The site on this phosphopantetheine binding protein from Myceligenerans poses a problem of mixed chemistry. Arginines, aspartates, hydrophobic side chains and a glycine-containing loop share one surface, and a binder must make up for the water it displaces from the polar groups among them. The candidate is a helical minibinder of 89 residues.

Target sequence: MTTHDVSKMDSTVTDDLAAAVGESWAEVLGVAPGTPGTFLSLGGHSIAANRLRSRLARLGVTVTLTDLFDDPSLEDLLHTLRGRADTATDDQDEVSR

Starting binder: SRKRRVFRRLMQRDGFYYLFAGLHEQVDSAAEAELERLAREVMNAPDEDEQLRAFKRYIRFVKRNRKAEGGDPDVAEFLDNLLEFLDEI

The predicted pose of the binder on its target:
């Protein structure tokens, strides 16, 4: 684990958070870390979705049930989370404009 | 909307039973027959709007009939979050 900023900025959020999300993902789904696939294809069901949401909330990461039921891969989920960190909060609907 | 598209995906026949089968274990055994009837109403609904209404009935029934003992403690939170999701569709 390496931090380049004593204030624990930017790259720590990107790398360490991604690792923690991936660990929570693998643990909830009961798969080995790095197993490819999408949430539902890896055995994600409704209670698993809520458990993952709750675990990520304890890490300070907001994920909705809609996010998980959209059947993302871990990479897709991480991309979504990074997009939220970069932009304002107006992804409530697919056609919200 | 995104939520309606997600709902549609979840309600495909294999998706519904796969995703929500564990809820049978969370209700009192006396309620299992009615829960199964409600699940069939969801799967046999003639259109998406009726299917959404039937699914809300199913989830509300699970909430009202949860086991007092032996249930998964995460289920109460899940049912509330799921009803909120459904009400926003």
């Amino acid at each position: 684990m390496t931090t380049h900023d004593v204030s624990k900025m930017d790259s720590t959020v990107t790398d360490d958070l991604a690792a923690a999300v991936g660990e929570s993902w693998a643990e909830v789904l009961g798969v080995a870390p790095g197993t490819p696939g999408t949430f539902l294809s890896l055995g994600g069901h409704s209670i698993a979705a809520n458990r993952l949401r709750s675990r990520l909330a304890r890490l300070g990461v907001t994920v909705t049930l809609t996010d998980l039921f959209d059947d993302p891969s871990l990479e897709d989920l991480l991309h979504t989370l990074r997009g939220r960190a970069d932009t304002a909060t107006d992804d409530q609907d697919e056609v919200s404009r | 909307s995104r939520k309606r598209r997600v709902f549609r995906r979840l309600m495909q026949r294999d998706g519904f039973y796969y995703l929500f089968a564990g809820l049978h274990e969370q209700v009192d055994s006396a309620a299992e027959a009615e829960l199964e009837r409600l699940a069939r109403e969801v799967m046999n609904a003639p259109d998406e709007d009726e299917q959404l209404r039937a699914f809300k009935r199913y989830i509300r029934f699970v909430k009202r009939n949860r086991k007092a003992e032996g249930g998964d403690p995460d289920v109460a939170e899940f049912l509330d979050n799921l009803l909120e999701f459904l009400d926003e569709i």

Every structure and binding outcome here is computed, with nothing measured in a laboratory. Each mutant is built from and compared with the reference, the best design so far. Residues belong to the binder unless marked as the target's.

Weaker or stronger: the binder with D74->R? In helix 5, D74 rests against target R51 and forms a salt bridge with it.

Result: Weaker, by prediction. The mutant cannot be placed reliably on the target. A likely reason is that two positive charges now meet where opposite charges paired.

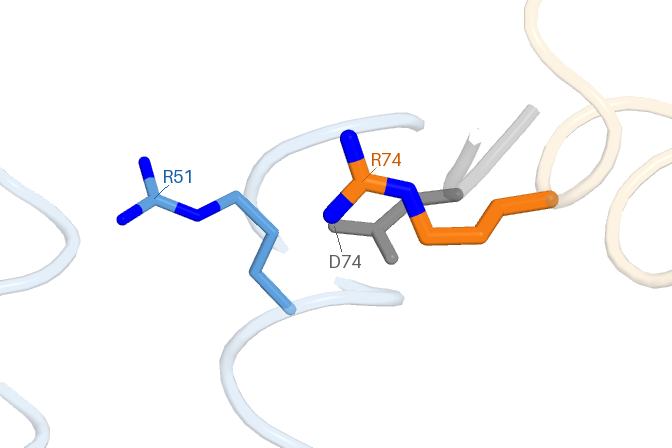
D74->R beside target R51, with the old side chain gray, the new one orange and the target blue. Only one of the repeated predictions is pictured each time, with dashes for its possible hydrogen bonds; the text counts only contacts that most of the models share.

What happens to binding when the binder carries R66->L? R66 lies in a loop and has no lasting contact with the target.

Result: Binding probably stays level, and the reference stands. Leucine finds no partner either. Elsewhere, L19, D74 and V75 lose interactions with target S46, R51 and I47, respectively, at no evident cost.

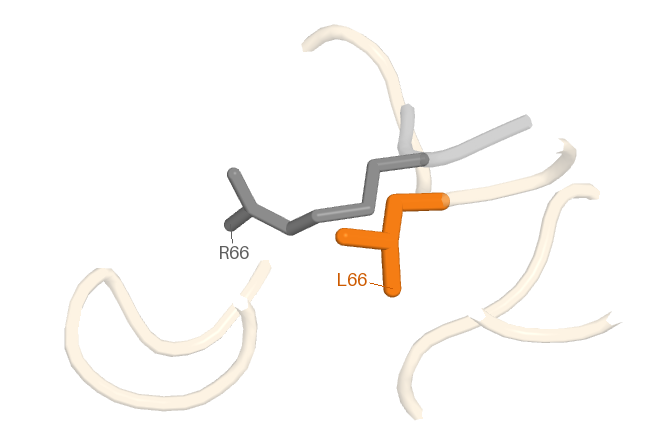
R66->L, with no target residue near enough to draw.

Is there any binding benefit from S1->R + D74->Y? S1, at the chain's tip, touches target D93, while D74 pairs with target R51.

Result: None. The pair is a predicted liability, and the bound arrangement is uncertain. Losing the negative charge at 74 would fit the earlier arginine result, though the swap at 1 may contribute.

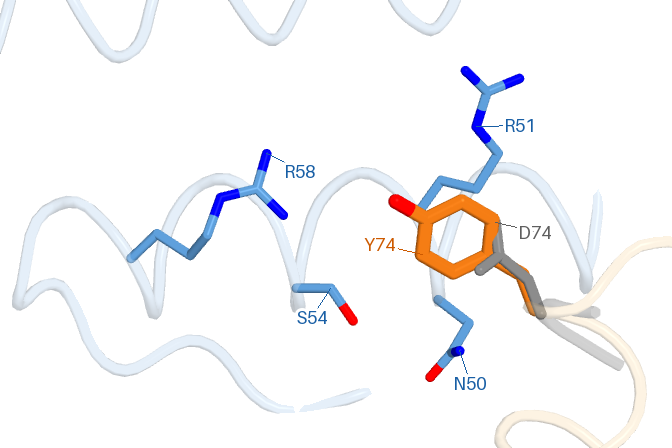
D74->Y among target N50, R51, S54 and R58.

Does R9->M impair binding? From helix 1, R9 forms a salt bridge with target D70 and a hydrogen bond to its backbone.

Result: No; predicted binding is left about intact. The mutant has no trustworthy placement, however, so contacts cannot explain why losing the charge is tolerated. R9 stays.

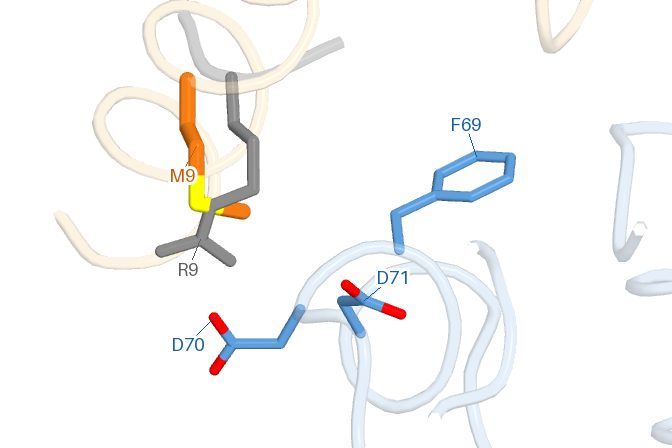
R9->M near target F69, D70 and D71.

How does L10->Q stack up against the reference? L10, also in helix 1, lies against target F69.

Result: Behind it in predicted binding, with no dependable model of the complex. A polar amide probably suits the aromatic ring less well than leucine does.

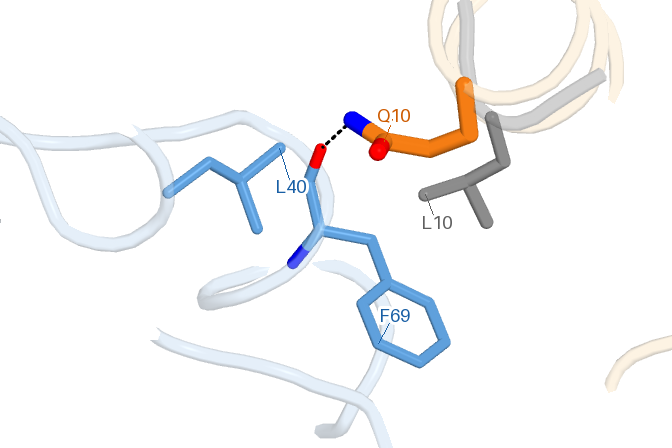
L10->Q with target L40 and F69.

Weaker or stronger: the binder with F78->L? F78 reaches from helix 5 to target S46 and N50.

Result: Stronger, as modelled, and this mutant becomes the reference. L78 keeps both contacts and adds target I47. L82 now meets target L65 and F69, although E77 loses its hydrogen bond to target S54. The smaller hydrophobic side chain may let the helix settle more snugly.

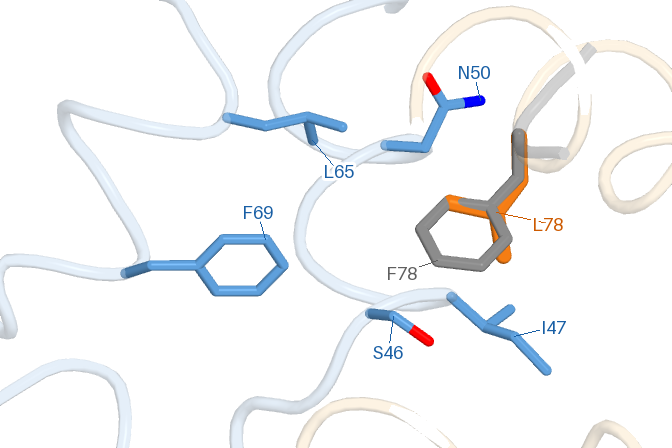
F78->L amid target S46, I47, N50, L65 and F69.

What happens to binding with L35->A? L35 belongs to helix 3 and does not steadily touch the target.

Result: Binding probably stays level. Alanine makes no contact either, which may explain the indifference. The swap is not kept.

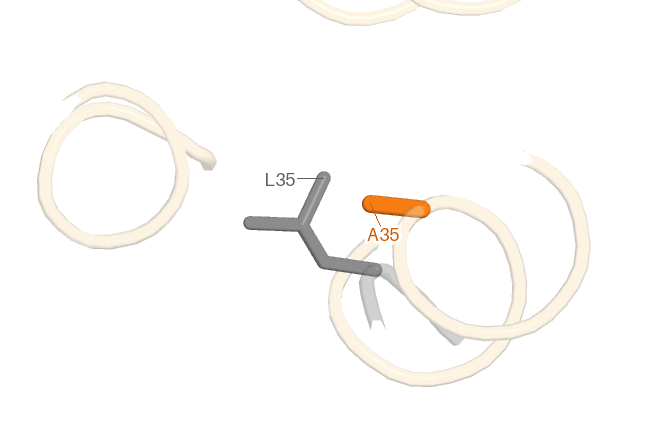
L35->A, with no target residue in drawing range.

Does E77->L bring any binding benefit? In the reference, E77 of helix 5 forms a salt bridge with target R53.

Result: No predicted benefit, no harm. Leucine only grazes target N50 and S54, suggesting that the bridge adds little, as is common for charge pairs exposed to water. E77 stays.

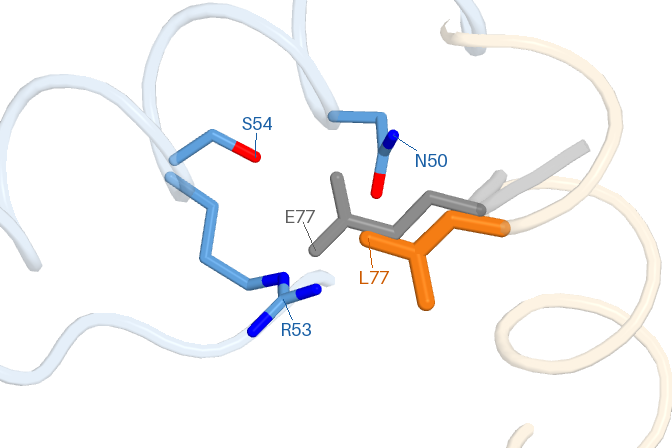
E77->L beside target N50, R53 and S54.

Does D74->E impair binding? D74 still holds its salt bridge to target R51.

Result: No, it improves predicted binding and joins L78 in the reference. E74 keeps the bridge, and its backbone hydrogen-bonds to target N50. N81 gains contact with target L65, while V75 leaves target I47. Together with the arginine and tyrosine mutants, this suggests that negative charge matters here, with glutamate's extra reach perhaps easing the fit.

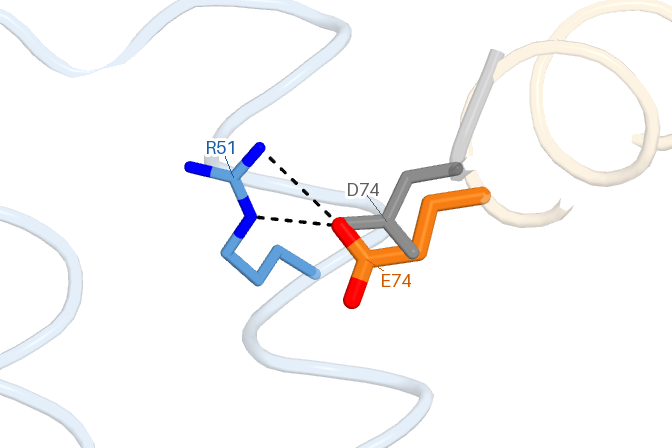
D74->E next to target R51.

How does Y18->F + E77->P compare with the reference? Y18, in helix 2, leans on target L40 and shares a backbone hydrogen bond with target S46. E77 pairs with target R53.

Result: Behind it in computed binding. F18 retains those contacts and adds target H45, but P77 only brushes target N50, and L82 loses target S46 and L65. Proline, lacking a backbone NH, may distort helix 5, although neither swap is tested alone.

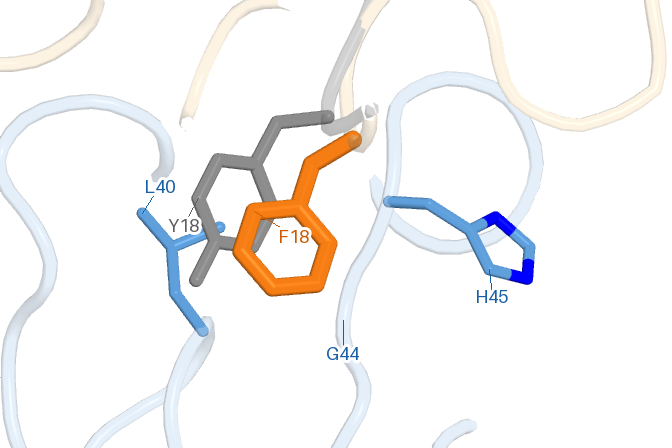
Y18->F with target L40, G44 and H45.

Weaker or stronger: the binder with D14->H? D14, in helix 2, has no regular partner on the target.

Result: Predicted to be weaker. H14 skims target L40, while Y18 loses its contact with that residue and its backbone bond to target S46. L82 also leaves target S46. Histidine may be unsettling the seating of helix 2.

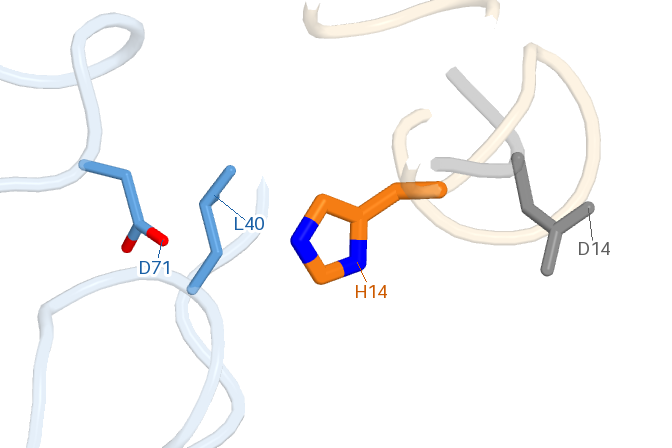
D14->H near target L40 and D71.

What happens to binding when the binder carries I89->L? I89 ends the chain and makes no sustained target contact.

Result: Binding probably deteriorates. Leucine makes none either, so the contacts leave this unexplained.

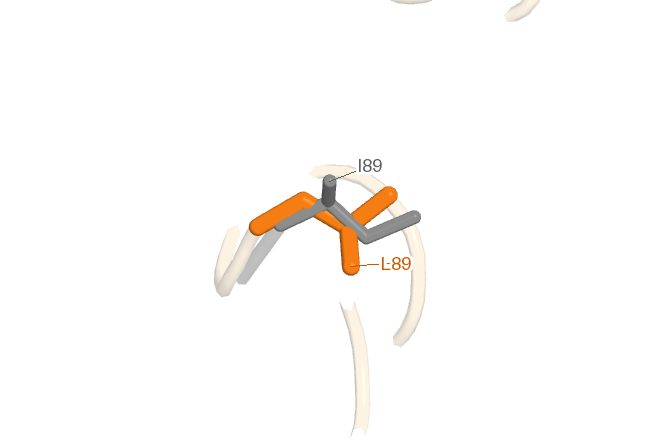
I89->L, with no target residue close enough to show.

Is anything gained in binding from V75->I? V75, in helix 5, has no persistent target contact in this reference.

Result: Nothing. It is a predicted liability. Isoleucine also fails to engage the target, and the contacts do not reveal why its extra bulk hurts.

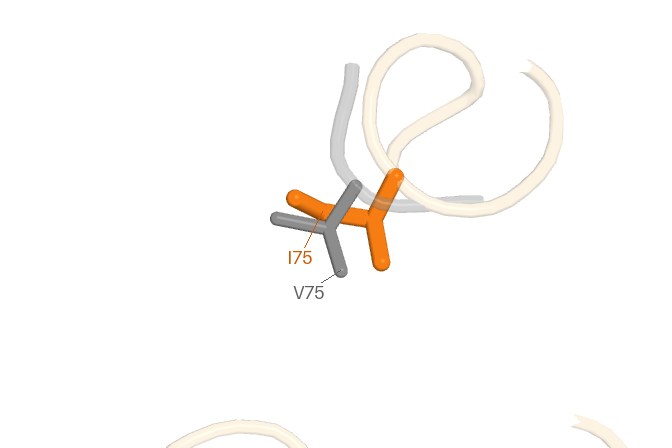
V75->I, without any target residue near enough to appear.

Does R2->H + L10->S impair binding? In helix 1, R2 touches target T66 and bridges to target D67 and D70, though it sits near the like charge of target R84. L10 rests on target F69.

Result: Yes, predicted binding is severely impaired. H2 scarcely reaches target T66 and D70, and S10 hydrogen-bonds to the backbone of target F69. V75 regains target I47, but N81 and L82 lose target L65 and S46, respectively. Lost salt bridges and lost hydrophobic packing could both contribute, the latter echoing L10->Q.

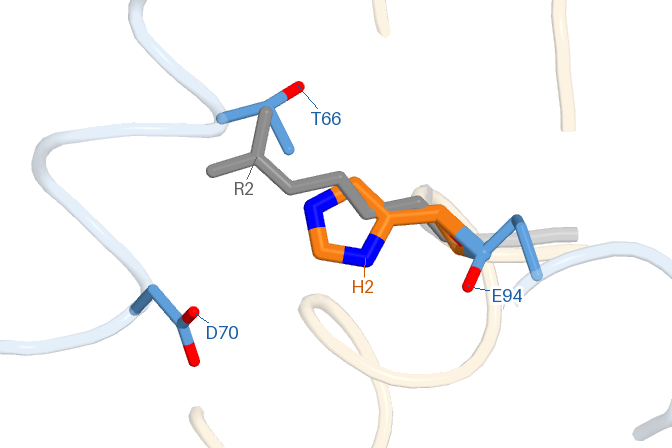
R2->H near target T66, D70 and E94, with the old binder laid onto the new pose.

How does G15->N + Y18->H stack up against the reference? Both sit in helix 2, where G15 has no steady partner and Y18 contacts target L40 and the backbone of target S46.

Result: Far ahead in predicted binding, and both swaps enter the reference. N15 lightly touches target L40. H18 nestles against target G43 and G44, hydrogen-bonding to the latter's backbone. R5 gains a salt bridge to target D70, R9 meets target D71 and L19 meets target L40, while K3, R13 and A21 lose contacts. A compact polar ring may suit the exposed backbone of the glycine loop, but the credit belongs to the pair.

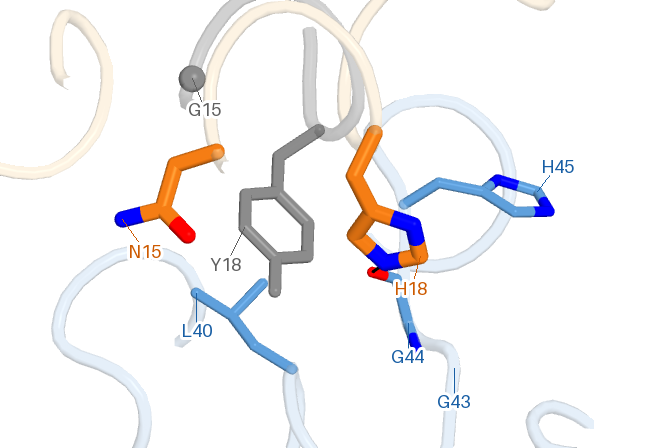
G15->N + Y18->H beside target L40, G43, G44 and H45.

Weaker or stronger: the binder with L23->A + N81->L? L23, in helix 2, just reaches target S46. N81, in helix 5, hydrogen-bonds to target N50 and touches target L65.

Result: Much weaker, by prediction. A23 loses touch with the target, and L81 lies against target R53 and L65 without the hydrogen bond. H18 shifts from the target's glycines to target H45, and R9 picks up target L40. The missing amide, poorer support for helix 2, or both may be responsible.

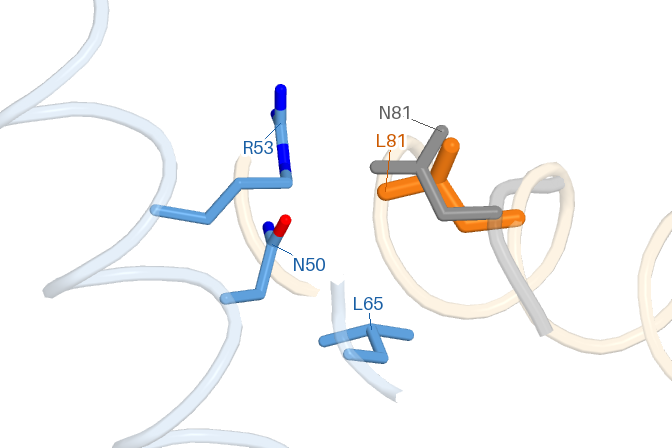
N81->L among target N50, R53 and L65.

What happens to binding with D14->H, now that N15 and H18 are present? D14 again has no steady target contact.

Result: Binding probably stays level, and D14 is retained. H14 makes no lasting contact. Its earlier penalty accompanied the loss of Y18's contacts, so the cost of this swap seems to depend on its neighbors.

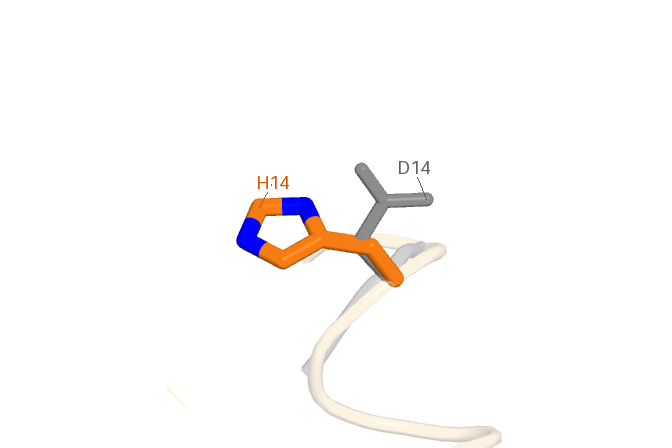
D14->H, with no target residue close enough to draw.

The best design carries G15->N + Y18->H + D74->E + F78->L. It is predicted to bind far better than the start, and its interface is modelled with confidence.

Final binder: SRKRRVFRRLMQRDNFYHLFAGLHEQVDSAAEAELERLAREVMNAPDEDEQLRAFKRYIRFVKRNRKAEGGDPEVAELLDNLLEFLDEI

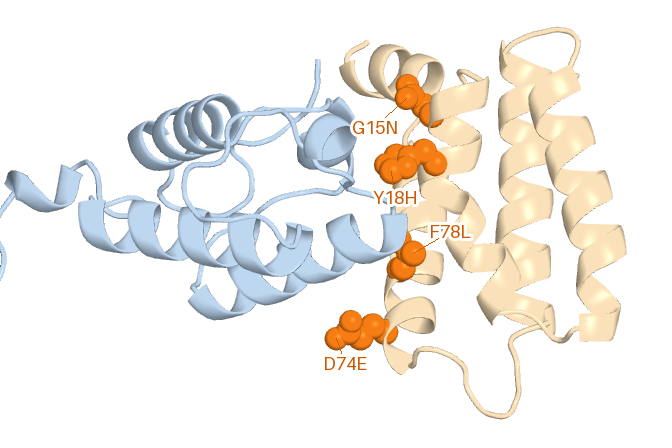
The whole final complex, with the target pale blue, the binder pale orange and the side chains that differ from the start as orange spheres.

The predictions favor an interface carried by helices 1, 2 and 5. In helix 1, they favor hydrophobic L10 against target F69, with R2, R5 and R9 facing the target's aspartates, although R9 appears replaceable in the starting design. In helix 2, they favor N15 and H18 together, the histidine lying along the target's glycine loop while L19's backbone bonds to target S46. In helix 5, they favor glutamate at 74 opposite target R51 and leucine over phenylalanine at 78. N81 supplies a hydrogen bond to target N50, and L82 covers target L65 and F69.

They argue against reversing the charge at 74, a polar residue at 10, and the seemingly mild V75->I and I89->L. Proline at 77, histidine at 2, alanine at 23 and leucine at 81 also warrant caution, though each is disfavored only as part of a pair.